# Substitutions in a nanobody against a streptococcal acetyltransferase

The target is a GNAT domain acetyltransferase from Streptococcus.

Target sequence: MVTITFDKSQNRSVAHDMTTEIGECTFVAKGNVWTINHTFVDKAYGGQGIARQLVDKIADHARLEGIKLAATCPYVVNLFDKTSDFDDVLAD

Starting nanobody, numbered sequentially along the chain: QLQLVESGGGLVQAGGSLRLSCTASGSTAAQGWFRQGPGKEREFVAYIRVGDGSTHYADSVKGRFTISRDNAKNTLYLQMNSLKSEDTAVYYCAAASDRSKGYGVWGKGTRVTVSS

Here is the predicted structure of the unmutated complex.
């Protein structure tokens, strides 16, 4: 079973299968903006929606902390462009 | 100063429905519902963006909950249908006061208890 957790101390969300880390989504925090700069999911776990779940976890915490989101990672740039699911927190 | 006041919480049987309200004292750019269940972290439920009416729902409530807004009354609603025991929580209304800000204004919450 894959679990997604948020690790504020490392500025990332993390995917685990039991104790094995299999993916992450990282950001750089500056002021009230988190800029997501890297998304990775182990190839063996592809096609399971894990990358989207990693971004969702970051967005959930951004909302709770009053943070706006930006992206430089190509996966997340495209995600933010194709859906309105994050429009409440996108940085201008 | 923008203030948010929730109402409409209560005790309801599983499978039942409940409508929450949140009245804002001033302008908002986005409004959302969040909840905190017993022993759990606060979590996102749904948002609505005032300008274009865009909405988004957490997967756990999609298809069962509907967020809406009455602009004339400056009031946010959450219609909760097909309630489950896992929906038991304190529900919070939150708002971003303008497009440049995150969720910075929070209500005090209204309690929803779903009994079997």
């Amino acid at each position: 079973m894959v679990t997604i957790t948020f690790d504020k101390s490392q500025n990332r969300s993390v995917a685990h299968d039991m104790t094995t880390e299999i993916g992450e989504c990282t950001f750089v925090a500056k002021g009230n903006v988190w800029t997501i700069n890297h998304t990775f999911v182990d190839k063996a776990y592809g096609g399971q929606g894990i990358a989207r779940q990693l971004v969702d976890k970051i967005a959930d915490h951004a909302r709770l902390e009053g943070i706006k989101l930006a992206a430089t990672c190509p996966y997340v740039v495209n995600l933010f462009d194709k859906t309105s699911d994050f429009d409440d927190v996108l940085a201008d | 100063q923008l203030q948010l006041v929730e109402s409409g919480g209560g005790l309801v049987q599983a499978g039942g429905s409940l409508r929450l309200s949140c009245t804002a004292s001033g302008s908002t750019a986005a409004q959302g519902w969040f909840r905190q269940g017993p022993g759990k972290e606060r979590e996102f439920v749904a948002y609505i963006r005032v300008g274009d009416g865009s909405t988004h729902y957490a997967d756990s409530v999609k298809g069962r909950f509907t967020i809406s807004r009455d602009n004339a009354k400056n009031t946010l609603y959450l219609q909760m249908n097909s309630l489950k025991s896992e929906d038991t929580a304190v529900y919070y209304c939150a708002a971003a006061s303008d497009r440049s800000k995150g969720y910075g204004v929070w209500g005090k919450g209204t309690r929803v208890t779903v009994s079997s």

Every structure and outcome here reflects a computer prediction of the interface, and none comes from a laboratory measurement.

(1) The first mutant carries Y47F, which is predicted to diminish binding sharply relative to the starting nanobody. The binder's Y47 rests against target residues D85 and D88 and hydrogen bonds to the target backbone at S84 and D87. Phenylalanine keeps the ring but lacks the hydroxyl needed for those bonds, and the mutant cannot be placed reliably on the target. The starting design appears to depend on that polar anchor, and it remains the running best.

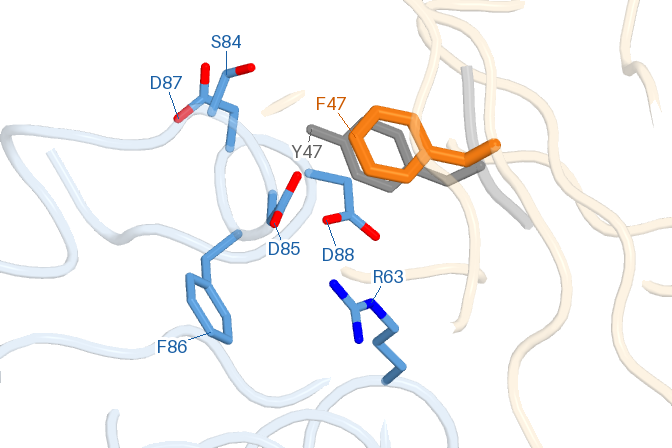
Y47F beside target R63 and S84 through D88, with the old side chain in gray, the new one in orange and target residues in blue. These views use one predicted model apiece and draw its polar contacts as dashes; a bond that most other predictions lack is treated as absent in the text.

(2) Y103R is predicted to diminish binding by a wide margin. Y103, in the binder's CDR3 loop, lies against the target's R63, D88 and V89 and hydrogen bonds to D88. Arginine could in principle pair with that aspartate, but it removes the aromatic ring and brings a positive charge toward the target's R63. Either effect may explain why no convincing complex emerges.

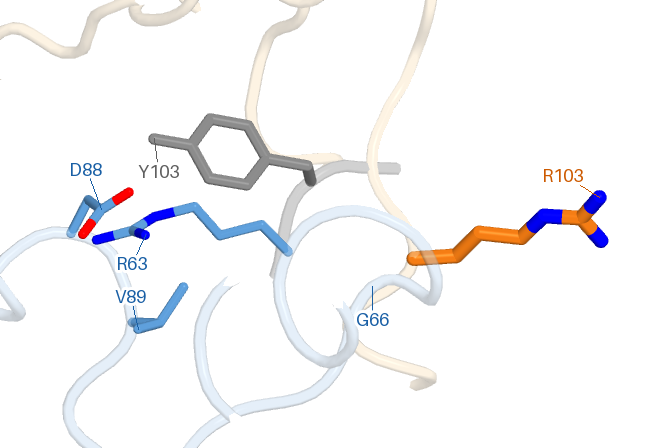
Y103R laid onto the earlier design's pose, with target R63, G66, D88 and V89.

(3) Placing methionine in CDR2, with S54M, is predicted to diminish binding greatly. The binder's S54 only grazes the target's S84, yet replacing it leaves the nanobody's position uncertain. A long, flexible, hydrophobic side chain may suit this polar edge poorly, although so light a contact does not explain the size of the loss.

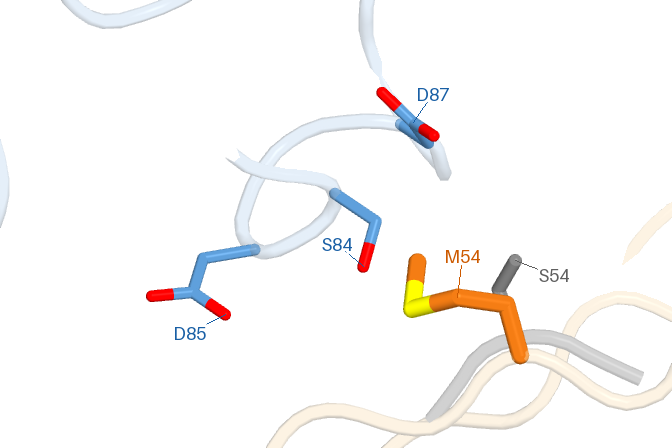
S54M overlaid on the earlier design's pose, near target S84, D85 and D87.

(4) The charge reversal K101E is predicted to diminish binding severely. K101 in the binder's CDR3 makes only glancing contact with the target's K68, so a glutamate might look like a natural partner for that lysine. However, the mutant has no well-defined docking position. One possible reason is that the wider target surface is rich in aspartates and disfavors a more negative loop.

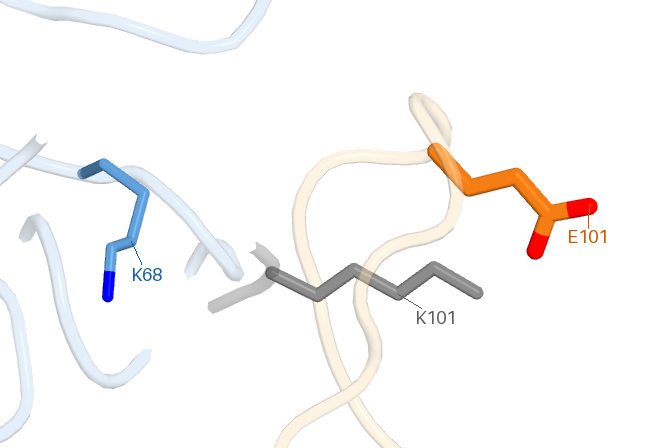
K101E laid onto the earlier design's pose, next to target K68.

(5) Next door, G102K is predicted to diminish binding steeply. The binder's G102 skims the target's G66, I67 and K68, and with lysine in its place the complex becomes unreliable. Glycine takes up little room and allows backbone shapes that other residues resist. Lysine may crowd this spot, distort the loop or repel the target's K68.

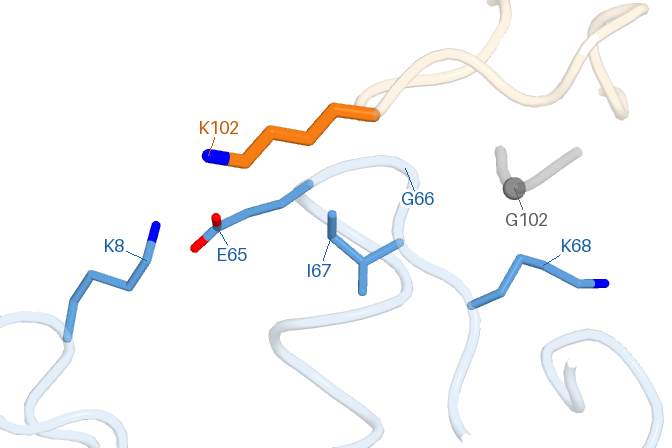
G102K overlaid on the earlier design's pose, with target K8 and E65 through K68.

(6) Y103D is predicted to diminish binding heavily. Aspartate is too short to reproduce the binder tyrosine's broad contact with target R63, D88 and V89, and no trustworthy arrangement takes its place. Although an acid could attract the target's R63, it would also sit near D88. Neither charge works here, which suggests that the ring or its hydroxyl matters more.

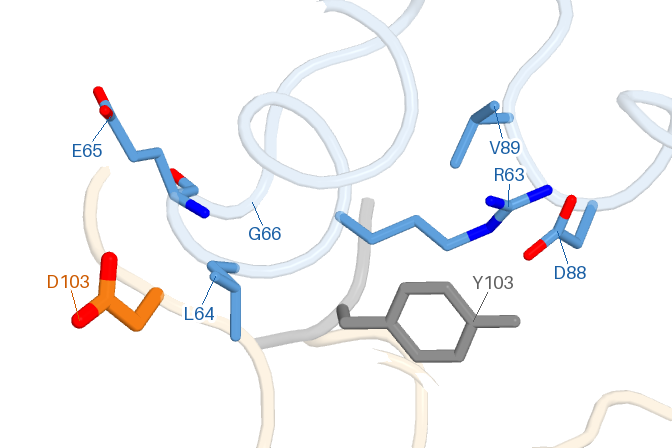
Y103D laid onto the earlier design's pose, among target R63 through G66, D88 and V89.

(7) S54P is predicted to boost binding. Proline brushes the target's S84 just as lightly as serine does, while the binder's R49 stops packing against target D87 but keeps its salt bridge to it. These contacts do not explain the gain. Proline restricts the backbone in a way that serine and methionine cannot, so it may hold CDR2 in a useful shape. This mutant becomes the running best, and P54 is carried forward.

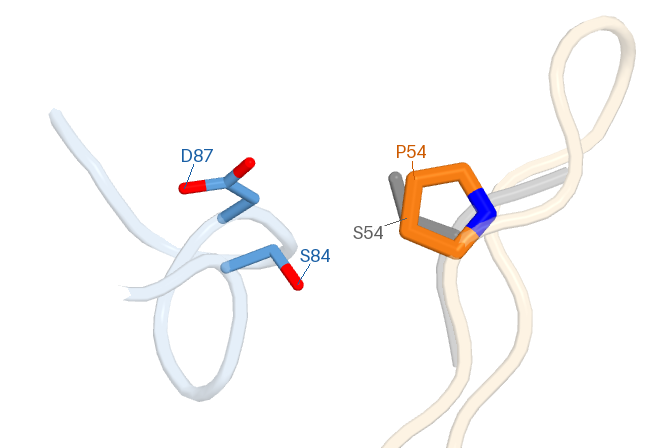
S54P shown with target S84 and D87.

(8) On the new running best, Y47H is predicted to diminish binding drastically. Here the binder's Y47 sits against target D85, D87 and D88 and still hydrogen bonds to the backbone of S84 and D87. The histidine mutant lacks a dependable fit. Its smaller, more polar ring probably matches neither the reach of tyrosine's hydroxyl nor the packing surface of a six-membered ring.

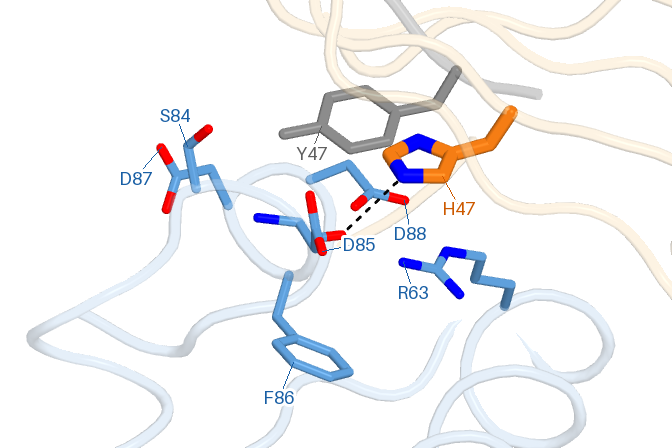
Y47H beside target R63 and the stretch from S84 to D88.

(9) Back in CDR3, S100D is predicted to diminish binding strongly. The binder's S100 has only faint contact with the target's N32 and K68, and the aspartate version cannot be docked with any certainty. As with K101E, having a target lysine nearby is not enough to make an acid useful. Repulsion from target aspartates such as D92 is a plausible cause.

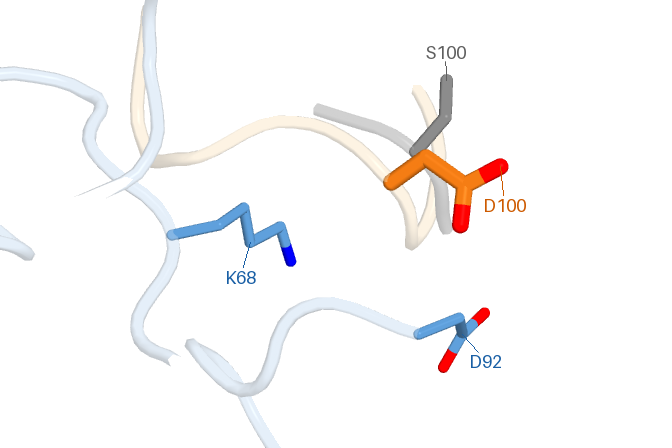
S100D shown with target K68 and D92.

(10) H56Y is predicted to diminish binding to well below that of the running best. The binder's H56 both leans on the target's D85 and hydrogen bonds to it. Tyrosine can also donate a hydrogen bond, but its hydroxyl lies much farther from the backbone and may overshoot the aspartate. The mutant's placement is too uncertain to confirm this.

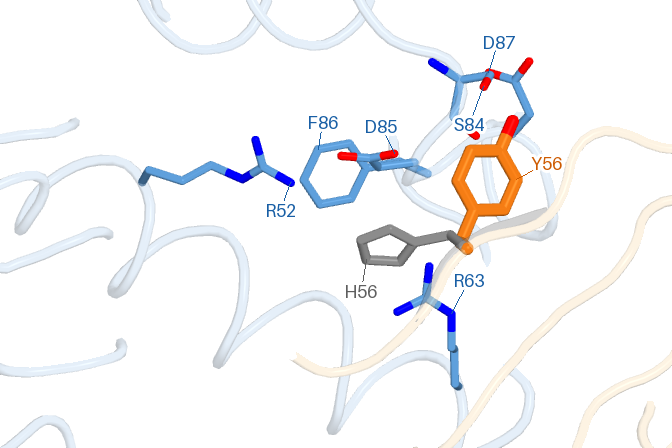
H56Y overlaid on the earlier design's pose, with target R52, R63 and S84 through D87.

(11) An uncharged replacement in CDR3, Y103L, is predicted to diminish binding sharply. Leucine is hydrophobic, but it cannot hydrogen bond to the target's D88 or offer a flat face to the patch formed by R63, D88 and V89. No clear bound arrangement results. The earlier losses at binder position 103 therefore seem to involve more than added charge.

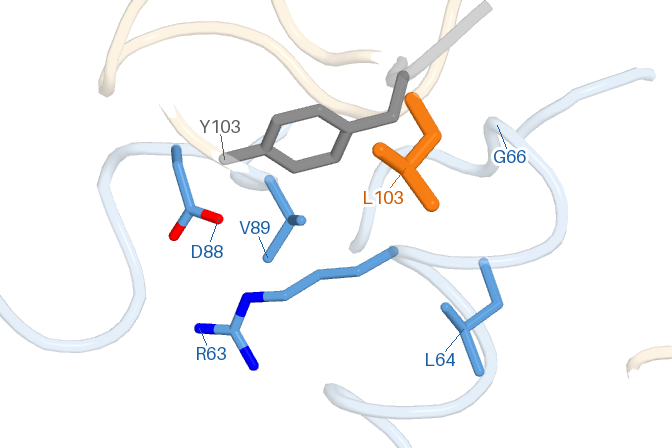
Y103L among target R63, L64, G66, D88 and V89.

(12) The substitution H56N is predicted to diminish binding greatly. Asparagine can sometimes mimic histidine's hydrogen bonding, but here the nanobody is left without a reliable position. The smaller side chain may fall short of the target's D85 or cover too little of it. With both a larger and a smaller residue faring badly, histidine's size and shape appear well matched to this spot.

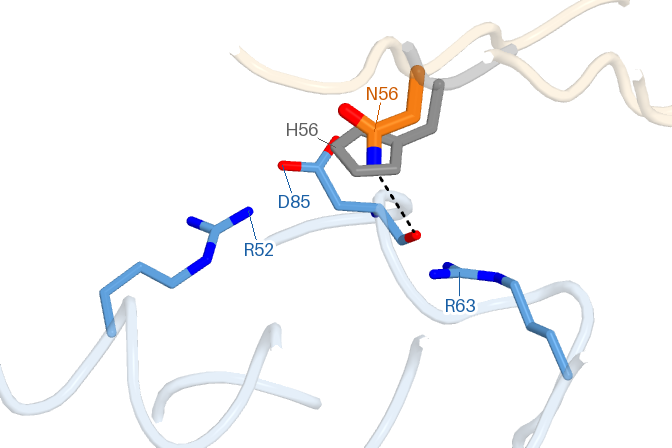
H56N shown with target R52, R63 and D85.

(13) R49Y is predicted to diminish binding by a large amount. The binder's R49 forms a salt bridge with D87, part of an acidic loop on the target. Neutral tyrosine cannot supply that pairing, and the complex becomes poorly defined. The positive charge likely helps to locate the nanobody on this loop.

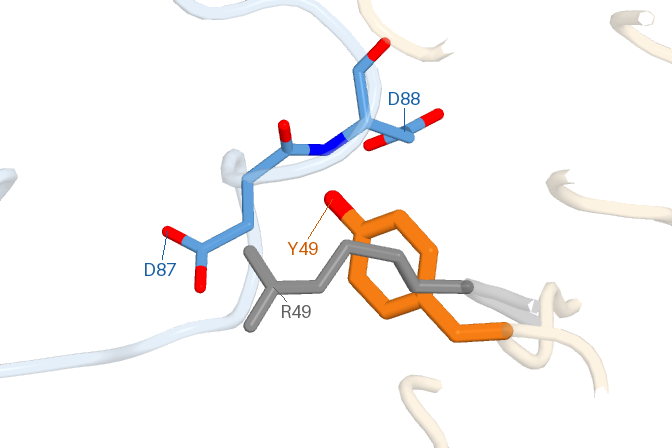
R49Y next to target D87 and D88.

(14) In CDR1, A29F is predicted to boost binding. The binder's A29 has no consistent contact with the target, whereas phenylalanine reaches far enough to lie against its D88. Elsewhere, the binder's R99 gains a salt bridge to target D92. The benefit may come from the added packing, the new charge pair or both. The running best now carries F29 along with P54.

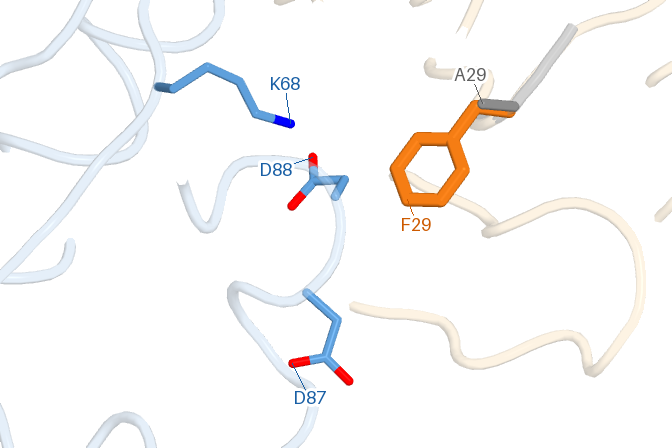
A29F shown with target K68, D87 and D88.

(15) R49F is predicted to diminish binding severely. The phenylalanine does settle against the target's D87, but the salt bridge is gone, as is the hydrogen bond from binder H56 to target D85. The binder's Y47 picks up contact with target R63 and a hydrogen bond to the backbone of D85, which evidently do not compensate. Together with R49Y, this suggests that a ring touching D87 is a poor substitute for a complementary charge.

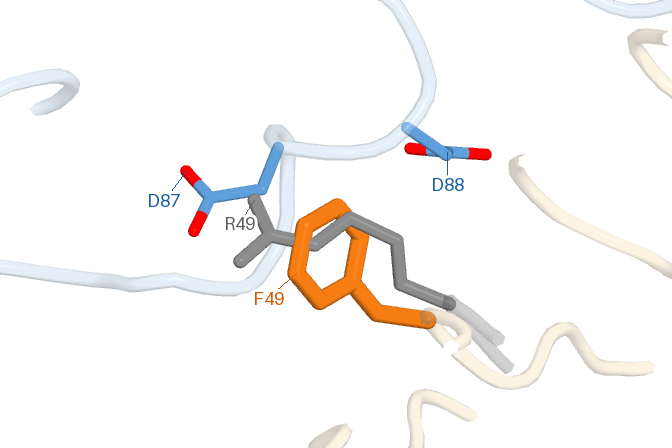
R49F next to target D87 and D88.

(16) Y47F, now made alongside F29 and P54, is predicted to boost binding. The hydrogen bonds to the target backbone at S84 and D87 disappear, but the ring keeps its contact with target D85 and D88 and extends it to R63 and D87. Meanwhile, the binder's R99 trades its salt bridge with target D92 for simple packing. The same substitution causes a large predicted loss in the starting design, so F29, P54 or both may steady the interface enough for broader packing to outweigh the missing hydroxyl. F47 is kept.

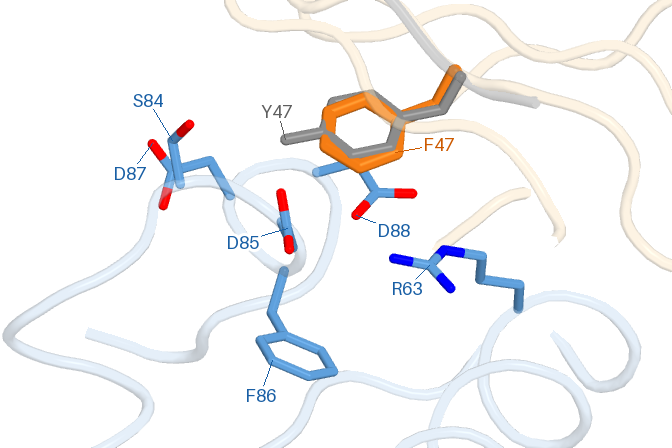
Y47F shown with target R63 and S84 through D88.

The best design overall combines A29F, Y47F and S54P. Together they are predicted to boost binding greatly over the start, and the interface is modelled with confidence.

Final sequence: QLQLVESGGGLVQAGGSLRLSCTASGSTFAQGWFRQGPGKEREFVAFIRVGDGPTHYADSVKGRFTISRDNAKNTLYLQMNSLKSEDTAVYYCAAASDRSKGYGVWGKGTRVTVSS

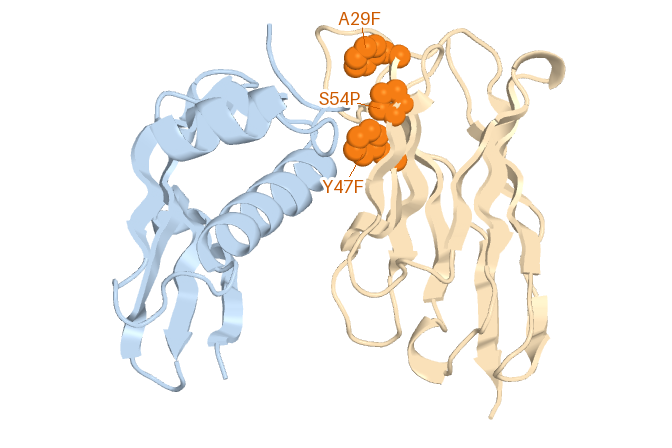
The whole final complex, with the target in pale blue, the binder in pale orange and the side chains that differ from the start as orange spheres.

The predictions favor a binder that covers two neighboring target surfaces: the helix bearing R63 and L64, and the acidic loop from S84 to V89. The binder's F34, R42, F44 and W106 meet the helix, though no mutant tests them. Against the loop, the preferred binder residues are tyrosine at 103 to pack and hydrogen bond with D88, arginine at 49 to pair with D87, and histidine at 56 to hydrogen bond with D85.

Around these anchors, the predictions favor phenylalanine at binder position 29 for extra contact with target D88, and proline at 54, perhaps for its rigidity. Position 47 does best with a six-membered aromatic ring, and the choice depends on context: tyrosine in the starting design, phenylalanine once F29 and P54 are present.

The binder changes to avoid, on these predictions, are acids at 100 or 101, lysine in place of G102, methionine at 54, histidine at 47, and replacements that give up the charge of R49 or the shape and hydrogen bonding of H56 and Y103. Even positions that scarcely meet this target cannot be assumed free to vary.